# Varying a minibinder against a Silvanigrellales macro domain protein

Our target is a macro domain-containing protein from Silvanigrellales, and this sequence may cover just one domain of it: MLFQIVENIFDLYPEAVAHPVNSIGLSHDLLSKKIKRIWPDYYRDYARACLRKHLEPYRCYHYQINALFGTNHIMTMTIRNNWQEKLKQESMRETIQSFIQQCHEQKITTVAIPIIESVPQKWLESEIENEAKKYYHNTLNTVYLFNNC

The site centres on a helix that mixes arginines with tyrosines and other hydrophobic residues, flanked by loops and strands.

We start from this 87-residue minibinder: SNPFDPEDDEDAGVKVTKESLDLSAKGFDLLQEIVNAFDATGDVSEATAEFREFIDKSVAAGGLDERDDRLMEERLQEMLAWLAASQ

Co-folded model of the target and the binder:
Amino acid sequence: MLFQIVENIFDLYPEAVAHPVNSIGLSHDLLSKKIKRIWPDYYRDYARACLRKHLEPYRCYHYQINALFGTNHIMTMTIRNNWQEKLKQESMRETIQSFIQQCHEQKITTVAIPIIESVPQKWLESEIENEAKKYYHNTLNTVYLFNNC
Amino acid sequence: SNPFDPEDDEDAGVKVTKESLDLSAKGFDLLQEIVNAFDATGDVSEATAEFREFIDKSVAAGGLDERDDRLMEERLQEMLAWLAASQ
Repeated sequence: MLFQIVENIFDLYPEAVAHPVNSIGLSHDLLSKKIKRIWPDYYRDYARACLRKHLEPYRCYHYQINALFGTNHIMTMTIRNNWQEKLKQESMRETIQSFIQQCHEQKITTVAIPIIESVPQKWLESEIENEAKKYYHNTLNTVYLFNNC
Repeated sequence: SNPFDPEDDEDAGVKVTKESLDLSAKGFDLLQEIVNAFDATGDVSEATAEFREFIDKSVAAGGLDERDDRLMEERLQEMLAWLAASQ
């Protein structure tokens, strides 16, 4: 599996973009502001899901974007139960397991994941690779890592 | 079920319109401004008042879904209690 750090993810229009969130929303992150600007229909539906408590923590949910070009998938990753919970390694592992399952079900080959300050890059890469190996027909072969500032 | 499908809502009797979705998204943004105010100064009073005014006007105009009004009020109370406990 290829892991590559990239600078201009929103100019690349990767096949899939991961959106790390908490289950109730209301975060300060610049990524969510950019996502709201670029994919307003996703953000509206995401905000409603947060309000309605439809996003269980430590899971991944898939959102289909029907665009002719560019990004077709947003992978909503509920890495925290709320906006002030400190990220826990076991919770992140559960979220990665759910994320890889969704990538497999949606036949995703390439995904961009924002760098999360409290998640060591080598640990994340290892967890993604180890989980992906559990699937006989894994399609995920490229992960872009990008800064979320 | 699909967490992003507004048509999968269990509360029958209220039609989901583009206007009601847009108002719910704006309400959520104003809840976000309360979090921003807390982190910046610790004083949420002005942002909370702006949220309350928006909701009251949107309900009075009939554009905001009553279910979403209840849920946003619940979220506000959960958030304020949680912010108070964090001090």

The binder reaches the site mainly through its N-terminal segment and helices 2 and 4. Every structure and outcome here is computed, and none has been checked at the bench. Each design is made from, and compared with, the best so far, which we call the working design.

1. We begin with F28M and E74D. On helix 2, F28 rests against target G25, L26, A47 and C50; E74, on helix 4, has no lasting partner. The pair is predicted to diminish binding. M28 trades target G25 and C50 for L51, while D74 stays unengaged. Methionine may fit less well, though neither swap is isolated.

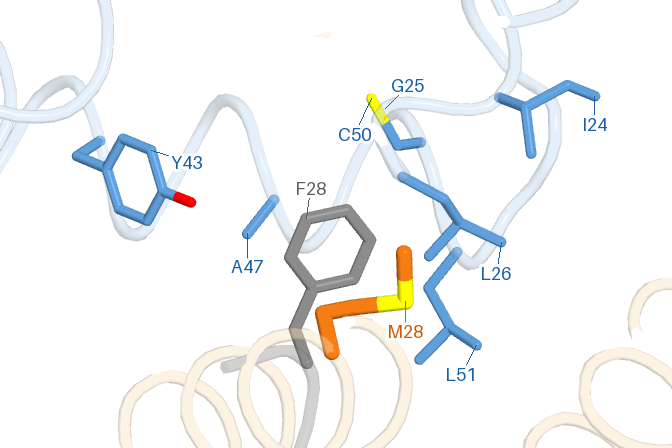
F28M near target L26, A47 and L51, with the old side chain gray, the new one orange and the target blue. Only one of the repeated predictions is pictured each time, with dashes for its possible hydrogen bonds; the text goes by what most predictions agree on, which may be fewer bonds.

2. Take D68N and R75F, on helix 4. D68 forms salt bridges with target R48 and R52, while R75 hydrogen-bonds to the target backbone at I24 and C50. Predicted binding is greatly diminished. The model cannot place the binder reliably, so blaming those lost polar links remains a guess.

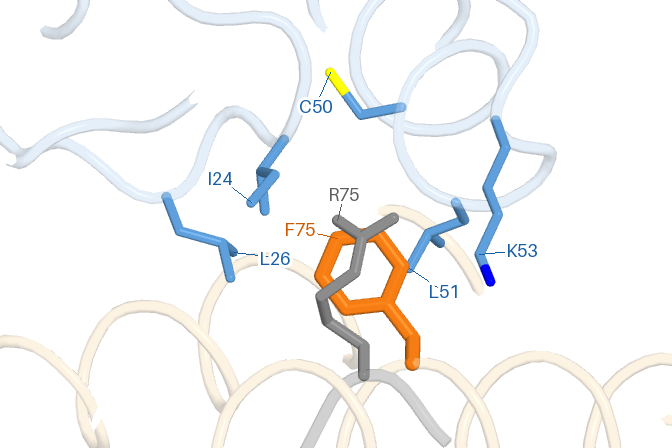
R75F beside target I24, C50 and L51.

3. Here L21P accompanies W82Y. L21, on helix 2, touches target R44 and R48; W82, on helix 4, covers target N82, W83 and Q84. Binding is predicted to hold steady, and we keep the start. P21 retains target R44, and Y82 retains W83 and Q84. A new hydrogen bond from binder D29 to target Y43 may offset the losses.

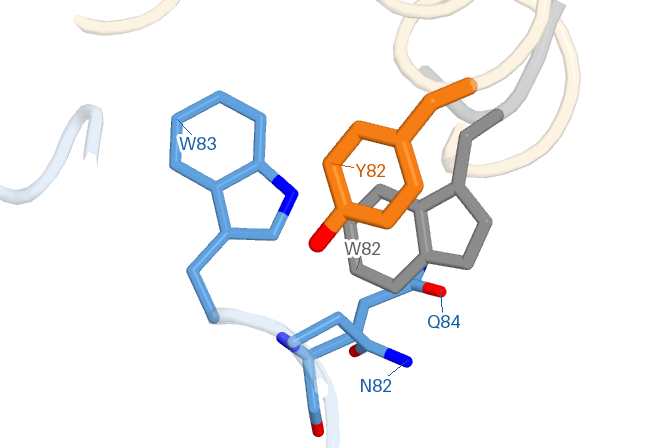
W82Y beside target N82, W83 and Q84.

4. Consider V16E, D68G and L71A. Loop residue V16 touches target R48, D68 pairs with R48 and R52, and helix 4's L71 meets target L51 and R52. These swaps are predicted to diminish binding. E16 bridges both arginines, but G68 and A71 disengage, suggesting that charge on the loop cannot replace the grip of helix 4.

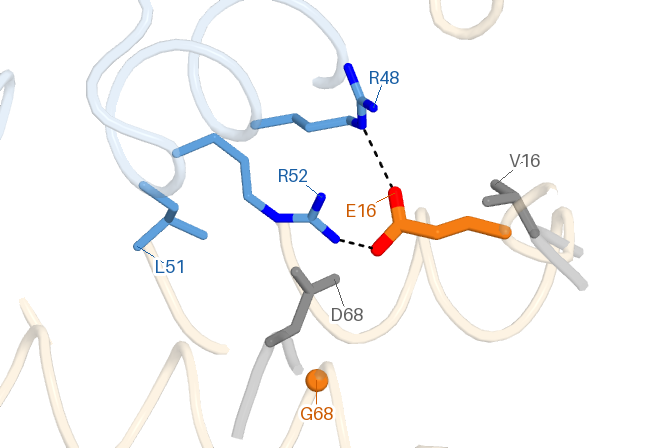
V16E and D68G with target R48, L51 and R52.

5. Now A25V alone, where the alanine on helix 2 touches target R44. This is predicted to boost binding greatly, giving a new working design. V25 reaches target Y43 as well, probably filling space that alanine left empty. Salt bridges also rearrange, with binder E10 and D11 engaging target R52 as D9 lets go.

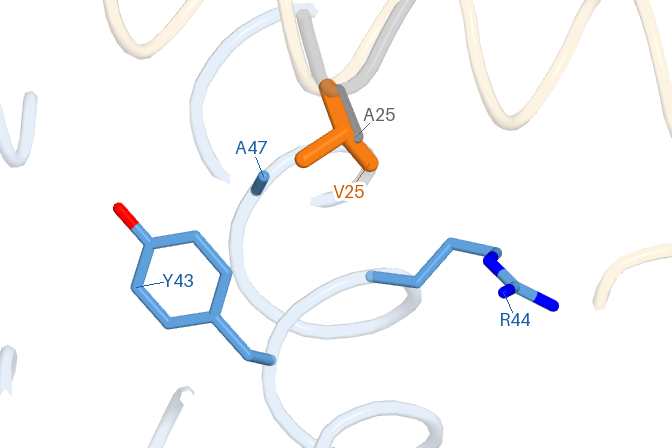
A25V beside target Y43, R44 and A47.

6. With V25 in place come S24I and W82I. On helix 2, S24 grazes target L51, while W82 now leans only on target N82. The prediction is a boost in binding, and both swaps carry forward. Binder I24 settles against target A47 and L51; I82 meets target I24, N82, W83 and Q84. Better hydrophobic fit at either position could explain it.

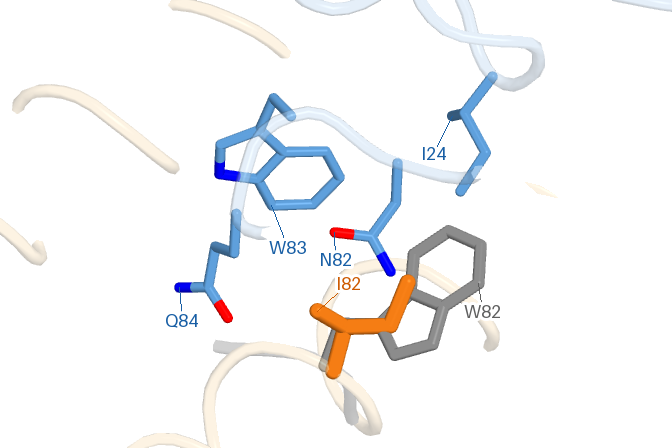
W82I among target I24, N82, W83 and Q84.

7. This design combines V16Y, D29W and R75W. V16 brushes target R48, helix 2's D29 pairs with target K36, and R75 now hydrogen-bonds to target L51's backbone. Binding is predicted to diminish. Y16 contacts target R48 and L51, W29 hydrogen-bonds to target Y43, and W75 keeps the backbone bond. Lost salt bridges to target K36 and R52 may outweigh the added packing.

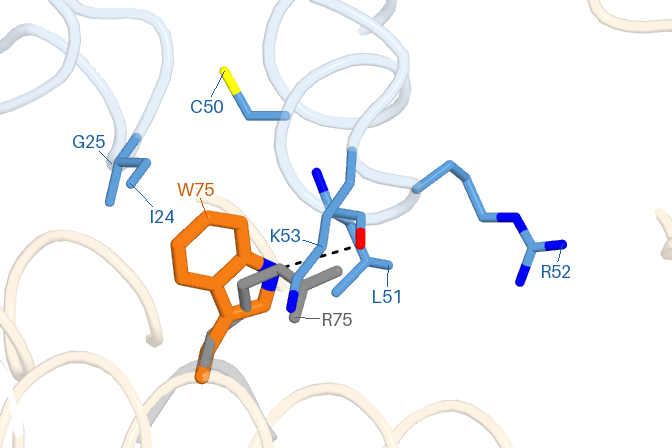
R75W near target I24, C50, L51 and K53.

8. We turn to D11Q, F28V and Q32S. Helix 1's D11 bridges target R48 and R52, F28 now covers target A47, C50 and L51, and helix 2's Q32 hydrogen-bonds to target S27's backbone. The trio is predicted to diminish binding. Q11 disengages, V28 only skims target L26 and A47, and S32 touches L26 and H28 without that bond. Lost charge and shorter reach may both matter.

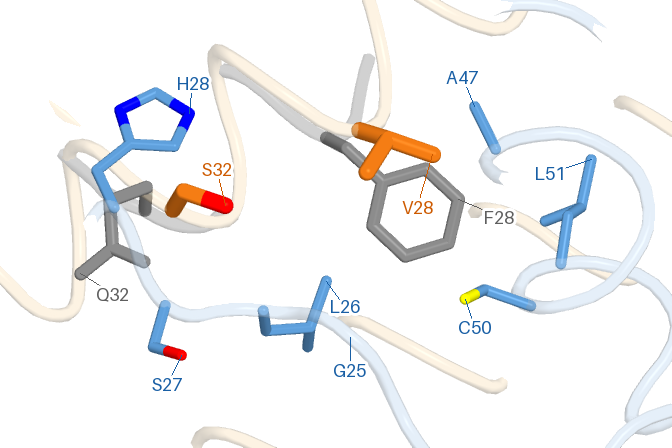
F28V and Q32S with target L26, S27, H28 and A47.

9. Here are F4Q, V25M and D68K. Loop residue F4 nestles among target residues including Y42, Y46, Y61 and Y63. V25 touches target Y43 and R44, and D68 pairs with target R52. The model predicts sharply diminished binding. M25 adds target K36, but Q4 and K68 lose their partners. Emptying an aromatic pocket and putting lysine near arginine are both plausible causes.

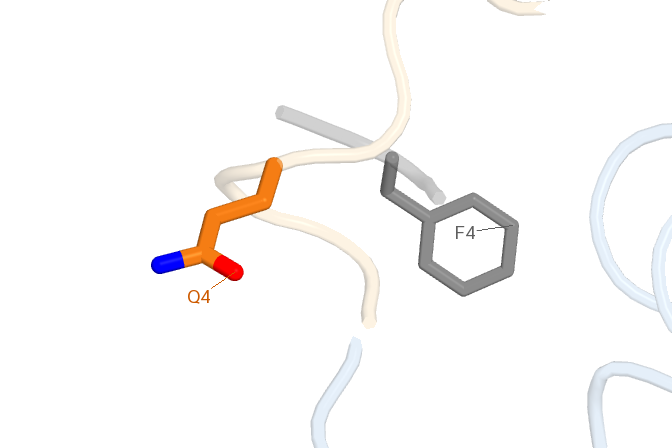
F4Q, with the old binder laid onto the new pose and no target residue close enough to draw.

10. L71D changes a leucine lying against target L51 and R52. Predicted binding is essentially unchanged, so the swap is not kept. D71 still touches L51 and forms a salt bridge with R52, perhaps an even trade of hydrophobic surface for charge pairing.

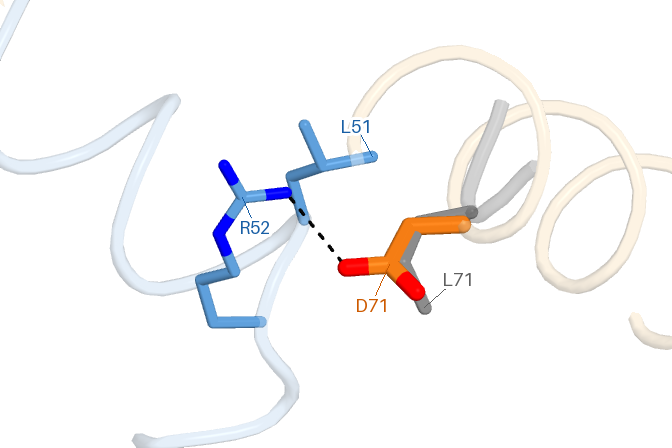
L71D beside target L51 and R52.

11. Take Q32E, L71V and L83K. Q32 contacts target S27 and H28, L71 meets target L51 and R52, and helix 4's L83 touches target W83. Binding is predicted to stay level, and the working design stands. E32 hydrogen-bonds to H28, V71 keeps L51, and K83 grazes target Q84. Small gains elsewhere may balance the losses.

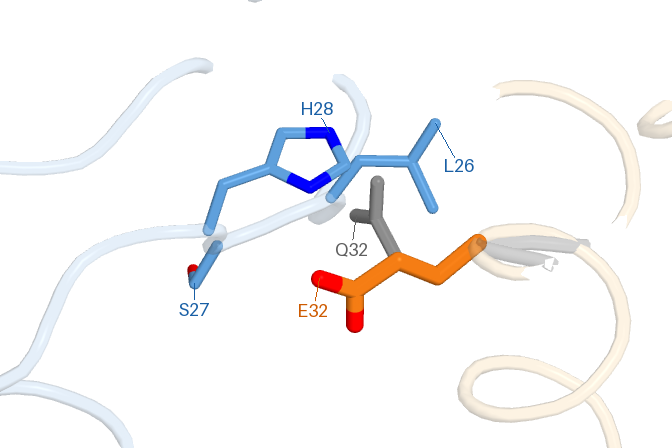
Q32E near target L26, S27 and H28.

12. L71D returns, alongside D65S and M72F. Loop residue D65 has no stable partner; L71 touches target L51 and R52, and neighbouring M72 touches L51. Together they are predicted to boost binding, and all join the working design. S65 brushes target R52, D71 bridges to it, and F72 lies against L51. Since L71D alone changed little, the gain presumably needs the phenyl ring, the removal of D65's charge, or both.

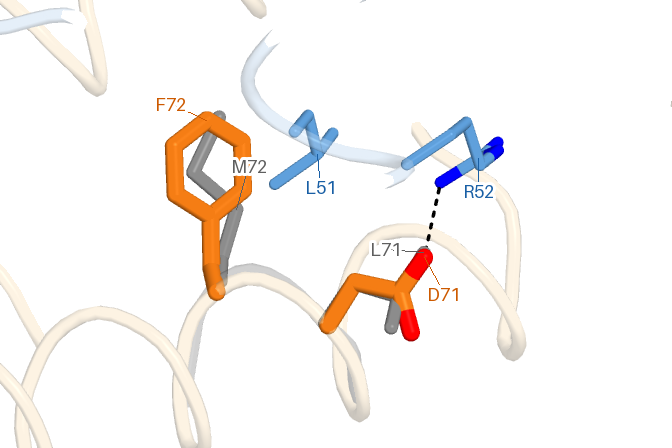
L71D and M72F beside target L51 and R52.

13. Now D5L, D8G and L31K. Loop residue D5 makes a backbone hydrogen bond with target R48, helix 1's D8 engages R48 and H54, and helix 2's L31 skims target L26. Diminished binding is the prediction. G8 loses both partners, L5 merely brushes R48, and K31 grazes target I24 and G25. The binder's N-terminal polar network probably loosens.

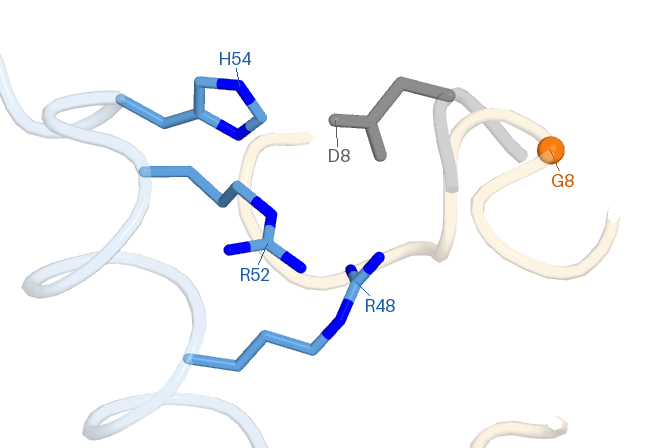
D8G with target R48, R52 and H54.

14. Consider F28L and R75L. F28 covers target A47, C50 and L51, while R75 bonds to L51's backbone and sits beside target K53. The pair is predicted to leave binding much the same, and is not kept. L28 retains A47; L75 lightly touches target I24 and L51. These thinner contacts don't explain the result, though relief from K53's like charge might help.

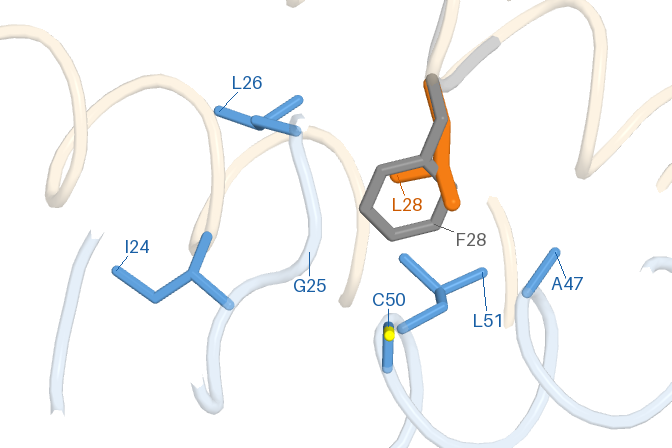
F28L near target A47, C50 and L51.

15. This design carries L21H, F28I and D68N. L21 touches target R44 and R48, F28 covers the same patch as before, and D68 engages target L51 and R52. Binding is expected to diminish. H21 keeps both arginines, I28 makes only glancing contact, and N68 holds R52 by a hydrogen bond. Looser packing and weaker charge pairing are likely contributors.

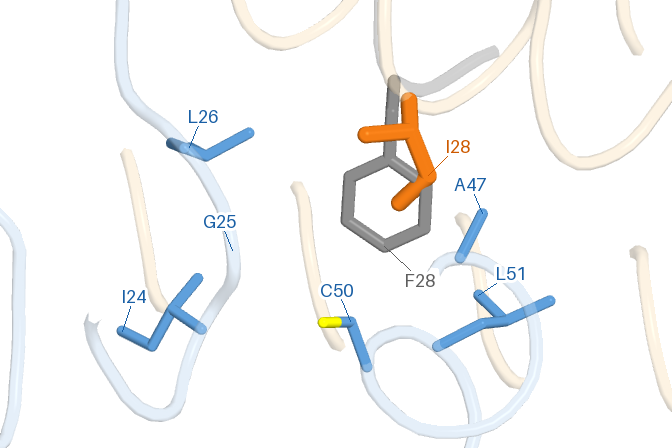
F28I near target G25, L26 and A47.

16. F28Y adds a hydroxyl to the ring facing target A47, C50 and L51. Predicted binding hardly moves, so F28 stays. Y28 touches target L26 and hydrogen-bonds to the backbone of C50 and L51, which may just repay the cost of taking the hydroxyl out of water.

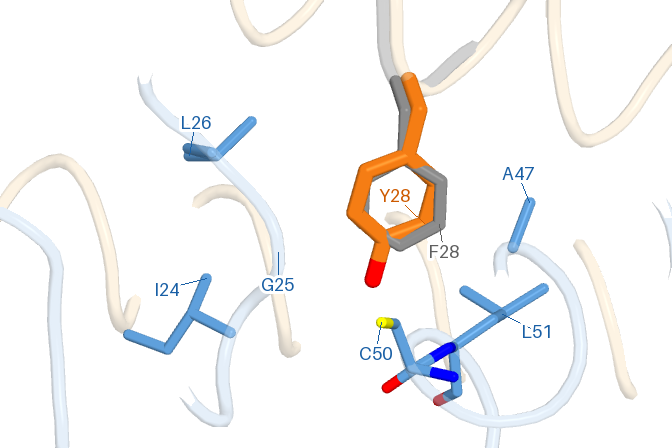
F28Y beside target L26, C50 and L51.

The best overall is design 12, which carries S24I, A25V, D65S, L71D, M72F and W82I. Its interface is confidently modelled, and it is predicted to bind far better than the start: SNPFDPEDDEDAGVKVTKESLDLIVKGFDLLQEIVNAFDATGDVSEATAEFREFIDKSVAAGGLSERDDRDFEERLQEMLAILAASQ

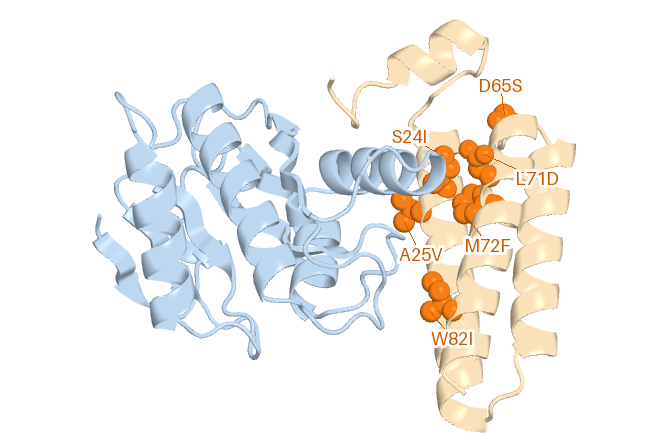
The final complex, with the target pale blue, the binder pale orange and side chains that differ from the start as orange spheres.

So what does this target want? The predictions favor hydrophobic side chains along the target's Y43, A47 and L51. The clearest case is valine at binder position 25, while isoleucine at 24 and phenylalanine at 72 are supported only in combination. So is isoleucine at 82, against the target's W83 loop. Binder position 28 accepts phenylalanine, tyrosine and apparently leucine; designs with methionine, valine or isoleucine there fare worse, though always with other swaps.

The predictions also favor keeping binder F4 among the target's tyrosines, and acids at binder positions 8, 29 and 68, facing target R48, K36 and R52 respectively. Every design replacing one of these falls back, although none isolates the cause. Binder position 71 takes leucine or aspartate about equally. What seems best avoided is removing those anchors, reversing the charge at 68, or putting an aromatic ring at 75.